The target was a Deinococcus protein annotated as a predicted transcriptional regulator, or possibly one domain of it. The site addressed by the nanobody binder comprised helices and adjoining loops, where alanines, glycines and larger nonpolar residues lay among charged side chains.

Target sequence: MVAKTDKGPTESRVTFGRRLREERQKRQMTLEDLAEASGITWSYIAQVEVGRRNISVDNMHLLAAGVGVPLRELL

Starting nanobody sequence: QWQLVESGGGLVQAGGSLRLSCTASGFVSEIYLMGWYRQTAGNEREWVAFILSSGRAIYADSVKGRFTISRDNAKNTVYLQMNSLKPEDTAVYYCAALARGELGFSWGQGTPVTVSS

In silico complex, binder last:
Amino acid sequence: MVAKTDKGPTESRVTFGRRLREERQKRQMTLEDLAEASGITWSYIAQVEVGRRNISVDNMHLLAAGVGVPLRELL
Amino acid sequence: QWQLVESGGGLVQAGGSLRLSCTASGFVSEIYLMGWYRQTAGNEREWVAFILSSGRAIYADSVKGRFTISRDNAKNTVYLQMNSLKPEDTAVYYCAALARGELGFSWGQGTPVTVSS
């Protein structure tokens, strides 16, 4: 039985972006710091953090590594 | 293929100092990020410090002013100078590095640090 009307991909994208930003800010990292740490551009990261990118699993792993947590903690 | 090789842990009295080092051994591409985590029994690994290839260092609040991270990019080596050590700094310290082309951290095997009161 399907109990909810809202679908997971949009919620997961928002959750990942929010949790990524929280971990980055906890470490006092700028977007440019995370870009240097992950190899992903700061503008892409900014869009990911606000839920505007359909991010690949590989890029999620790189960003999670860049803020020092396993990916599961951001999902 | 490459590995992180750690050294410098040990037993030290409160107020003392230790210097940890960690070297990337083997063939490795550019390392974007090197850093240190620590773990006490029954707890998750705690972030301690990161250093970027640019030399920019970022610290956890619990260690600011007492610990200094540095790196030698030519040797792919990161150091952690730990001063004014407290018993709560007792942990296994893990080196971590993120290299170009890899999807997550590479980890050292850990070096134990014990700070006695």
């Amino acid at each position: 039985m399907v109990a909810k009307t809202d679908k997971g991909p949009t919620e997961s994208r928002v959750t990942f972006g929010r949790r990524l930003r929280e971990e980055r800010q906890k470490r006092q990292m700028t977007l440019e710091d995370l870009a240097e740490a992950s190899g992903i551009t700061w503008s892409y990261i900014a869009q990911v953090e606000v839920g505007r990118r359909n991010i690949s699993v590989d890029n999620m792993h790189l960003l999670a590594a860049g803020v020092g947590v396993p990916l599961r903690e951001l999902l | 293929q490459w590995q992180l090789v750690e050294s410098g842990g040990g037993l030290v009295q409160a107020g003392g100092s230790l210097r940890l080092s960690c070297t990337a051994s083997g063939f490795v591409s550019e390392i974007y990020l090197m850093g240190w985590y620590r773990q006490t029994a029954g707890n998750e690994r705690e972030w301690v410090a990161f250093i970027l290839s640019s030399g920019r260092a970022i610290y956890a609040d619990s260690v600011k002013g007492r610990f200094t991270i540095s790196r030698d990019n030519a040797k792919n080596t990161v150091y952690l100078q730990m001063n004014s050590l407290k018993p709560e700094d007792t942990a296994v310290y893990y080196c971590a590095a993120l290299a170009r082309g890899e999807l997550g951290f590479s980890w050292g095997q850990g070096t134990p640090v014990t700070v006695s009161s």

All structures and all gains, losses and neutral effects described here were computed, not measured. Residues were numbered sequentially along each chain, without an antibody numbering scheme, and CDR1, CDR2 and CDR3 denote the nanobody's three variable loops. Each mutant was made from the running best, initially the starting nanobody, and compared with it.

## Mutant 1: position 33

The first replacement was leucine 33 to lysine in CDR1, where the leucine had rested against target Ala37. When introduced into this binder, it was predicted to impair binding severely, and it was discarded. The complex could not be modelled reliably, perhaps because a charged group was poorly tolerated against a nonpolar surface.

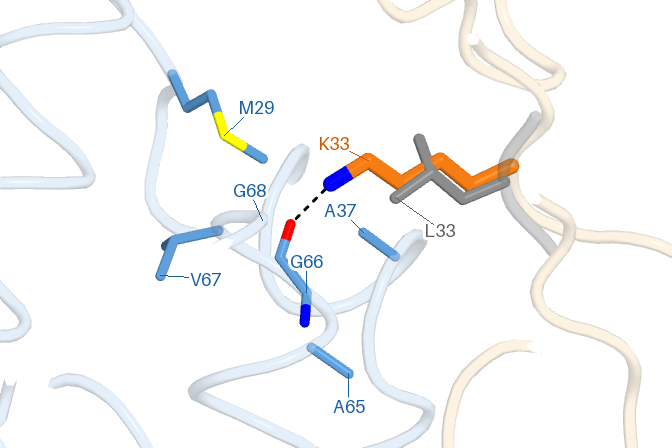
Leucine 33 to lysine is shown near target Ala37, Gly66 and Val67, with the old side chain gray, the new one orange and target residues blue. In every panel, a dashed line is a polar contact in that particular model; the text follows the consensus of the predictions, so the two can differ.

## Mutant 2: positions 32 and 58

Tyrosine 32 to leucine in CDR1 was combined with isoleucine 58 to leucine in CDR2. The tyrosine had touched target Ala37 and Gly39, and the isoleucine target Met29. The mutant's predicted affinity was higher, and it became the running best. Binder Leu32 kept the contact with target Ala37, while binder Leu58 only grazed target Arg27, Gln28, Met29 and Asp33. These contacts did not explain the gain, and neither replacement could be credited alone.

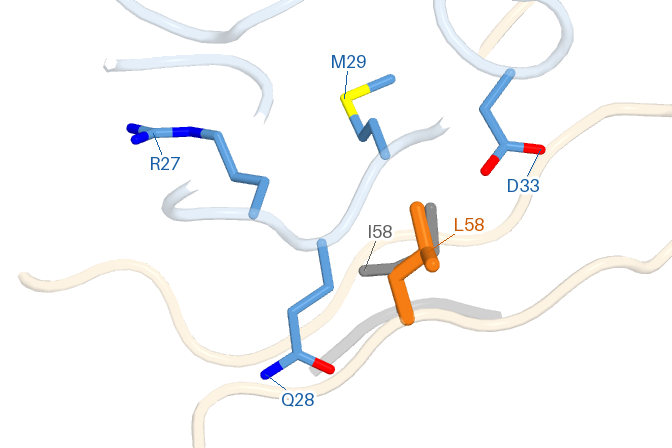
Isoleucine 58 to leucine is shown with target Arg27, Gln28, Met29 and Asp33.

## Mutant 3: positions 52 and 105

This mutant paired leucine 52 to alanine in CDR2 with phenylalanine 105 to proline in CDR3. The leucine had lain against target Asp33, Glu36 and Ala37, and the phenylalanine against target Gly68. Relative to the running best, computed binding deteriorated sharply, and the pair was dropped. No dependable bound structure emerged. Lost nonpolar surface at either position, or proline's constraint on the backbone, could have been responsible.

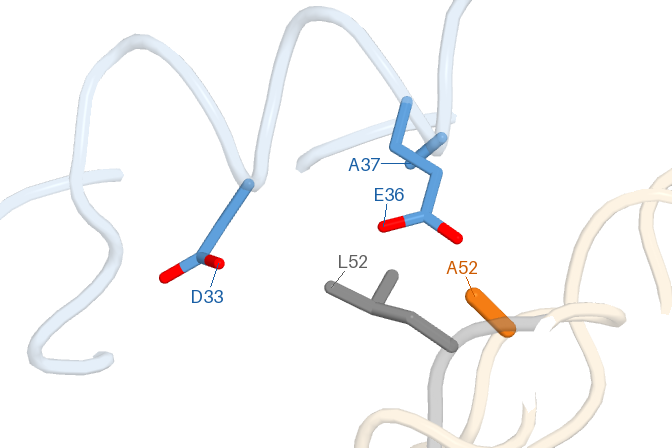
Leucine 52 to alanine is shown with target Asp33, Glu36 and Ala37.

## Mutant 4: positions 32 and 54

Leucine 32 to methionine accompanied serine 54 to asparagine in CDR2. The leucine had contacted target Ala37, and the serine had hydrogen-bonded to target Glu36 through both backbone and side chain. Together they had little effect on predicted binding and were not kept. Methionine preserved the alanine contact, whereas asparagine scarcely reached the glutamate, suggesting that the serine's hydrogen bonds were dispensable or their loss was offset.

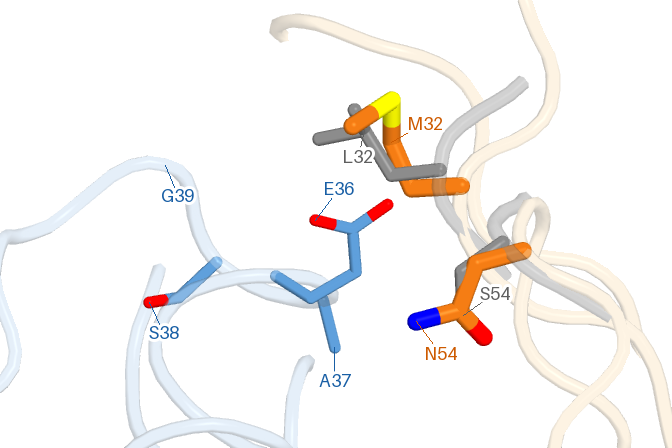
Leucine 32 to methionine and serine 54 to asparagine appear beside target Glu36 through Gly39.

## Mutant 5: positions 53 and 56

Serine 53 to arginine and arginine 56 to lysine both lay in CDR2. The serine had made backbone and side-chain hydrogen bonds to target Glu36, and the arginine had packed against target Asp33 in a salt bridge. Modelled affinity seemed about the same, so the running best stood. Binder Arg53 retained the backbone bond and Lys56 the salt bridge, which probably preserved what mattered at these positions.

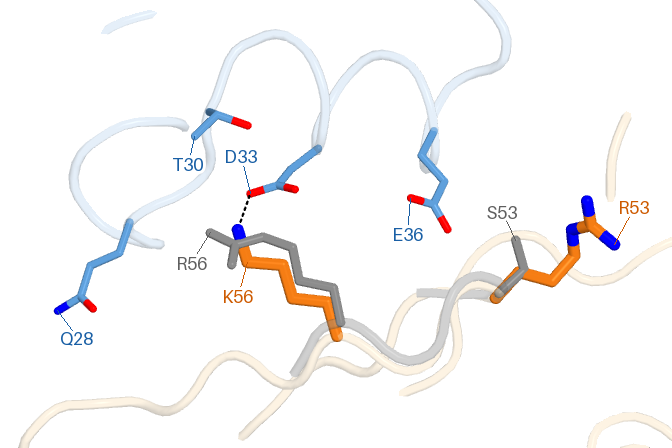
Serine 53 to arginine and arginine 56 to lysine appear with target Asp33 and Glu36.

## Mutant 6: position 98

Leucine 98 to alanine shortened a CDR3 side chain that had touched target Ala65. Predicted binding improved, and the replacement was carried forward. The alanine still reached target Ala65, while binder Leu32 gained contact with target Ser38, and binder Leu103 with target Asp58. The smaller residue may have let the neighbouring loops settle closer to the target.

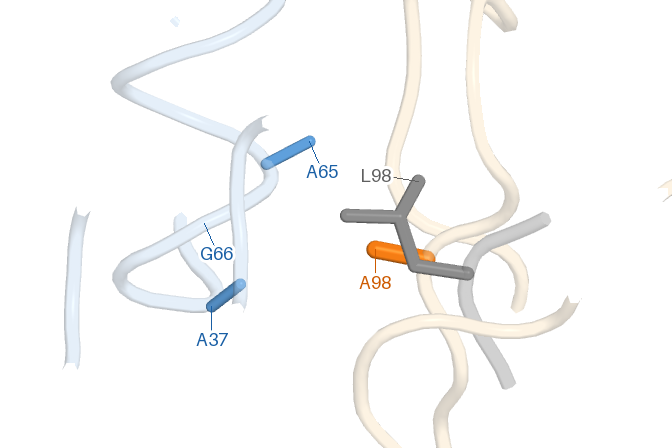
Leucine 98 to alanine is shown with target Ala37, Ala65 and Gly66.

## Mutant 7: position 50

Phenylalanine 50 to glutamate changed a CDR2 residue whose ring had rested on target Arg27 and Val67. In this binder, the replacement greatly impaired computed binding and was rejected. Its placement on the target was uncertain. Although glutamate could in principle pair with arginine, this surface apparently needed a nonpolar group to cover the valine and the arginine's hydrocarbon stem.

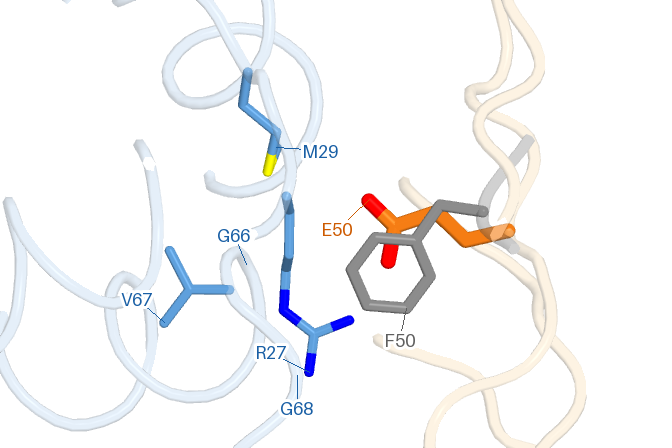
Phenylalanine 50 to glutamate is shown with target Arg27, Met29 and Val67.

## Mutant 8: positions 52 and 101

Leucine 52 to valine was joined by glycine 101 to alanine in CDR3. The leucine had contacted target Asp33, Glu36 and Ala37, while the glycine had brushed target Leu62. Predicted affinity was lower than that of the running best, which was retained. Valine no longer reached target Asp33, and the new alanine made no consistent contact. Reduced reach at position 52 would also fit mutant 3, but lost glycine flexibility could have contributed.

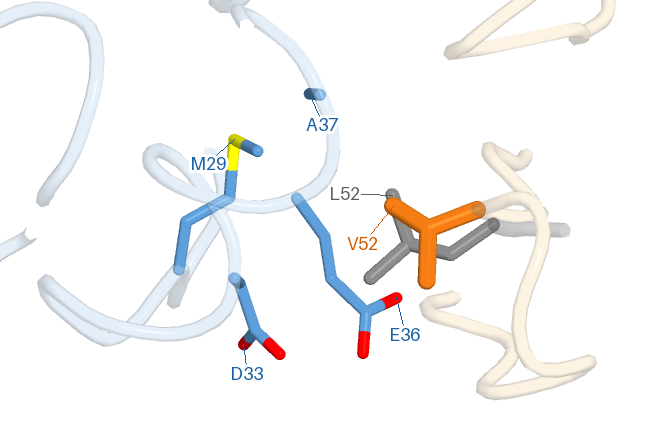
Leucine 52 to valine is shown with target Met29, Asp33, Glu36 and Ala37.

## Mutant 9: position 56

Arginine 56 to lysine was next made alone, at the salt bridge to target Asp33. Computed binding remained essentially unchanged, and arginine stayed. Lysine reproduced both the packing and the ion pair, although binder Leu52 lost contact with target Ala37. As in mutant 5, either positive side chain seemed adequate.

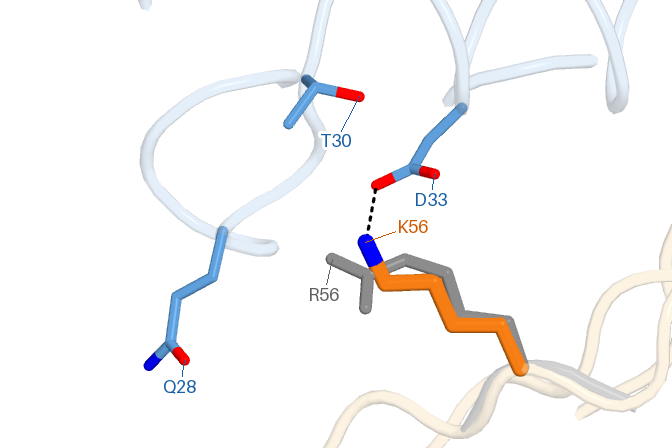
Arginine 56 to lysine is shown with target Gln28, Thr30 and Asp33.

## Mutant 10: positions 33 and 50

Leucine 33 to isoleucine was combined with phenylalanine 50 to glutamate. The leucine had touched target Ala37 and Gly66, and the ring target Arg27 and Val67. The pair was predicted to weaken binding drastically and was set aside. No trustworthy complex was obtained. Because the glutamate alone had produced a large loss, little could be inferred about isoleucine.

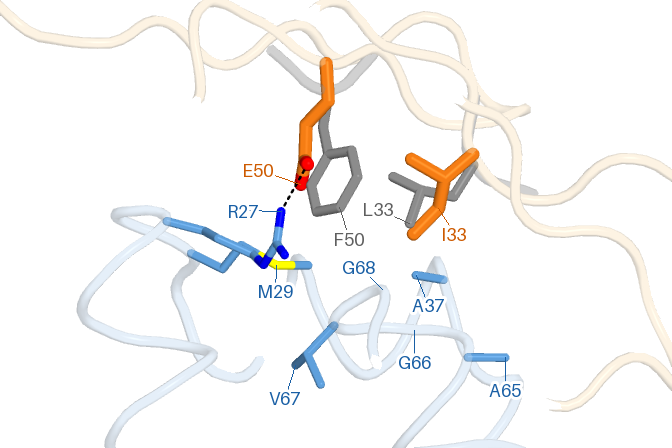
Leucine 33 to isoleucine and phenylalanine 50 to glutamate appear with target Arg27, Ala37, Gly66 and Val67.

## Mutant 11: positions 56 and 103

Arginine 56 to histidine came with leucine 103 to phenylalanine in CDR3. The arginine had paired with target Asp33, and the leucine had covered target Asp58, His61 and Leu62. The mutant's modelled affinity was lower, and it was not adopted. Phenylalanine touched the same three residues, while histidine made a hydrogen bond in place of the salt bridge. Histidine is mostly uncharged at neutral pH, so lost charge was a plausible cause, though the larger ring at position 103 could not be excluded.

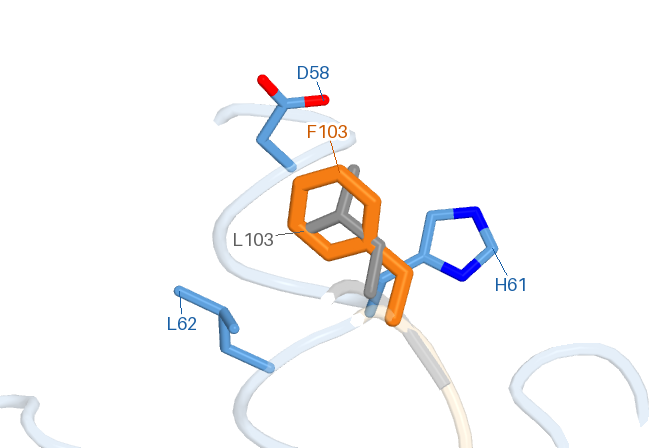
Leucine 103 to phenylalanine is shown with target Asp58, His61 and Leu62.

## Mutant 12: position 54

Serine 54 to tyrosine altered one of the two serines hydrogen-bonded to target Glu36. Relative to the running best, predicted binding deteriorated, so serine was kept. Tyrosine leaned on the glutamate and bonded to target Asp33 instead, and binder Phe50 gained contact with target Met29. Since asparagine had lost the original bonds without evident cost in mutant 4, bulk seemed the likelier problem.

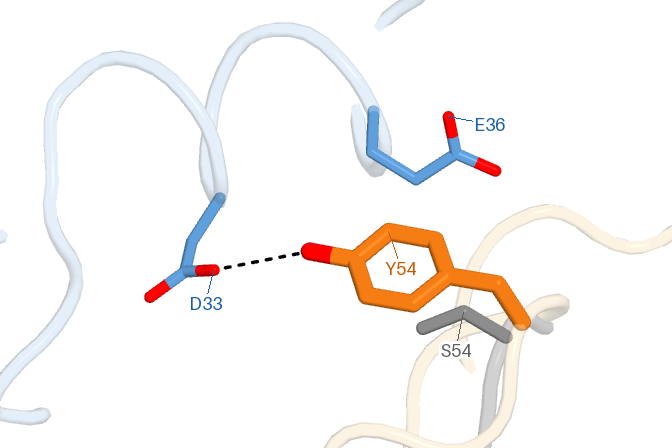
Serine 54 to tyrosine is shown with target Asp33 and Glu36.

## Mutant 13: positions 54 and 100

Serine 54 to arginine was paired with arginine 100 to glycine in CDR3. The serine had bonded to target Glu36, and the original arginine had skimmed target Gly39. Introducing both impaired computed binding, and neither was retained. Binder Arg54 kept the backbone bond and lay against the glutamate without forming a salt bridge. Binder Gly100 had no stable contact, and binder Leu52 parted from target Ala37. Bulk at position 54 was again suspect, although glycine might also have loosened CDR3.

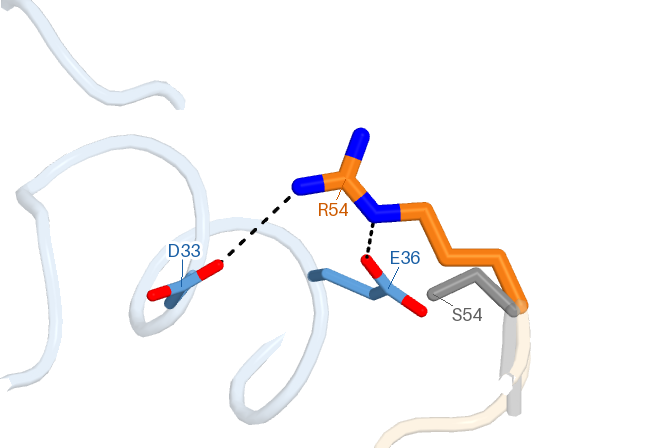
Serine 54 to arginine is shown with target Asp33 and Glu36.

## Mutant 14: positions 32 and 50

Leucine 32 to phenylalanine accompanied phenylalanine 50 to arginine. The leucine had contacted target Ala37 and Ser38, and the original phenylalanine target Arg27 and Val67. Predicted affinity was far lower, and the mutant was discarded. Its contacts could not be assigned with confidence. The result fitted an intolerance of either charge at position 50, but the two replacements were not tested separately.

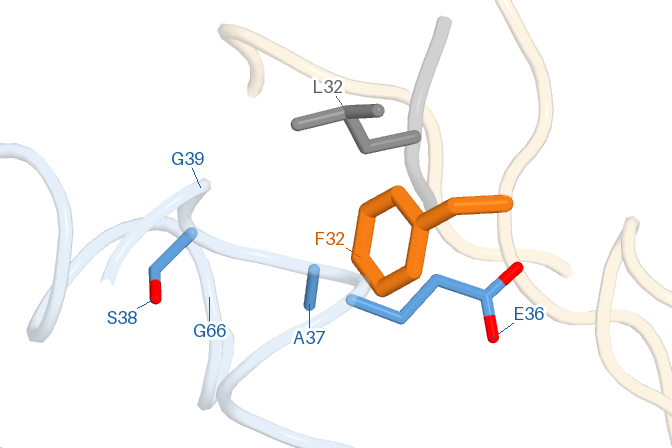
Leucine 32 to phenylalanine is shown with target Ala37, Ser38 and Gly39.

## Mutant 15: positions 56 and 104

Arginine 56 to lysine was combined with glycine 104 to glutamate in CDR3. The arginine had formed the salt bridge to target Asp33, and the glycine had lightly touched target Ala65. Computed binding improved, and both replacements entered the running best. Lysine maintained the bridge, glutamate grazed target His61 and Ala65, and binder Leu103 gained a backbone hydrogen bond to target His61. Lysine alone had been neutral in mutant 9, so the gain pointed to glutamate, which may have favored a loop shape suited to that bond.

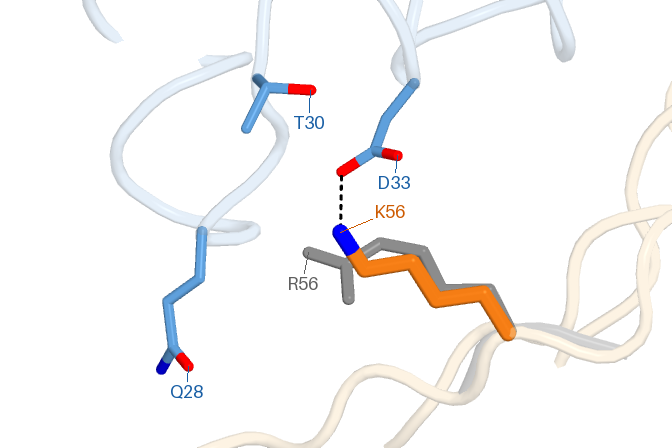
Arginine 56 to lysine appears beside target Gln28, Thr30 and Asp33.

## Mutant 16: positions 58 and 105

Leucine 58 to isoleucine was made with phenylalanine 105 to leucine. The original leucine had made glancing contacts around target Met29, and the ring had covered target Ala65 and Gly68. In this binder, the pair was predicted to impair binding and was dropped. Binder Leu105 kept the ring's partners and binder Phe50 gained target Gly68, but binder Asp61 lost its hydrogen bond to target Gln28. That loss, or poorer coverage without a flat ring, might have explained the decline.

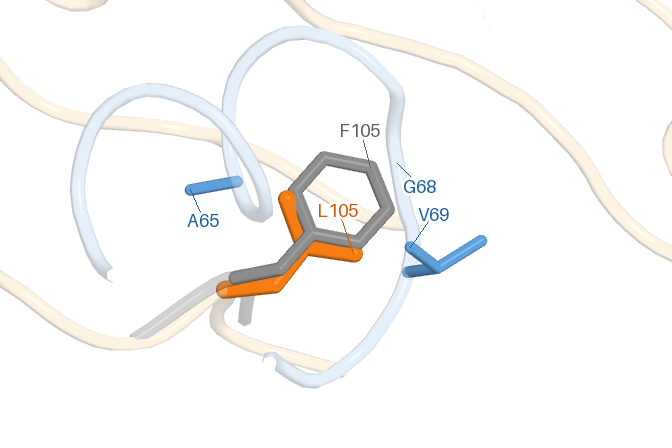
Phenylalanine 105 to leucine is shown with target Ala65, Gly68 and Val69.

## Mutant 17: positions 104 and 105

Glutamate 104 to glycine was coupled with phenylalanine 105 to glutamate. The original glutamate had brushed target His61 and Ala65, and the ring had rested on target Ala65 and Gly68. Modelled affinity was lower, leaving the running best in place. Binder Gly104 kept the light contacts, while binder Glu105 bonded to the backbone of target Val69 and touched target Val69 and Pro70. Binder Leu103 lost its backbone bond to target His61. Restoring glycine was itself expected to undo the gain of mutant 15, so the cost of removing the ring remained uncertain.

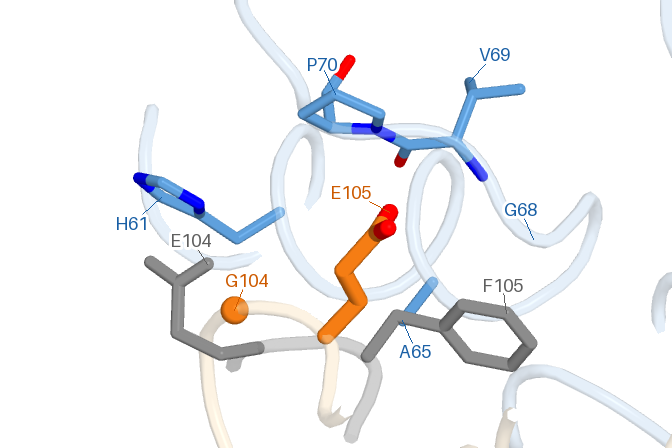
Glutamate 104 to glycine and phenylalanine 105 to glutamate appear with target His61, Ala65, Gly68, Val69 and Pro70.

## Mutant 18: positions 33 and 105

Leucine 33 to lysine was paired with phenylalanine 105 to leucine. The original leucine had touched target Ala37, and the ring target Ala65 and Gly68. Predicted binding deteriorated greatly, and the mutant was rejected. Binder Leu105 kept both contacts, and lysine still touched target Ala37 while bonding to the backbone of target Gly66 and Val67. However, binder Phe50 and Ala98 lost their packing against target Val67 and Ala65, respectively, and binder Leu103 lost its backbone bond. Given mutant 1, lysine was probably the main cause, its new bonds failing to repay the cost of removing a charge from water.

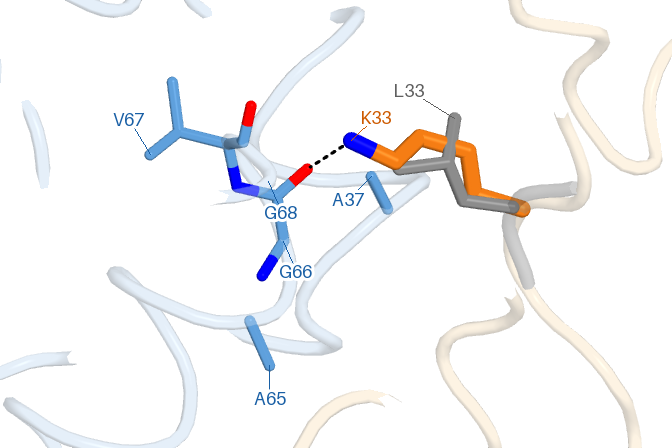
Leucine 33 to lysine is shown with target Ala37 and Ala65 through Gly68.

## The resulting design

Mutant 15 was the best overall, with a confidently modelled interface and predicted binding far better than at the start. It carried tyrosine 32 to leucine, arginine 56 to lysine, isoleucine 58 to leucine, leucine 98 to alanine and glycine 104 to glutamate.

Final nanobody sequence: QWQLVESGGGLVQAGGSLRLSCTASGFVSEILLMGWYRQTAGNEREWVAFILSSGKALYADSVKGRFTISRDNAKNTVYLQMNSLKPEDTAVYYCAAAARGELEFSWGQGTPVTVSS

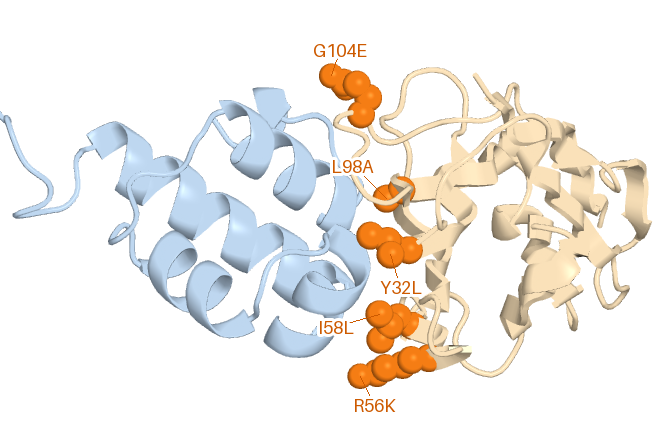
The final complex is shown with the target pale blue, the binder pale orange and side chains that differ from the start as orange spheres.

## What the predictions favored

The predictions favored a nonpolar centre, with binder Leu33 against target Ala37 and binder Phe50 against target Arg27 and Val67. Binder Leu32, Leu52, Leu58, Leu103 and Phe105 were also preferred, though only on the evidence of paired replacements. In CDR3, a small alanine at position 98 and glutamate at 104 each helped, apparently through contacts made by other residues.

Around this centre, the favored binder offered lysine or arginine at position 56 to target Asp33, and the backbone of position 53 and a small polar residue at 54 to target Glu36. Binder Tyr37, Trp47, Tyr59, Asp61 and Lys64 engaged target Arg27 or Gln28, but their importance was untested. The predictions argued most strongly against charge at binder positions 33 and 50, then against bulk at 54, and more tentatively against shortening Leu52 or removing the ring of Phe105.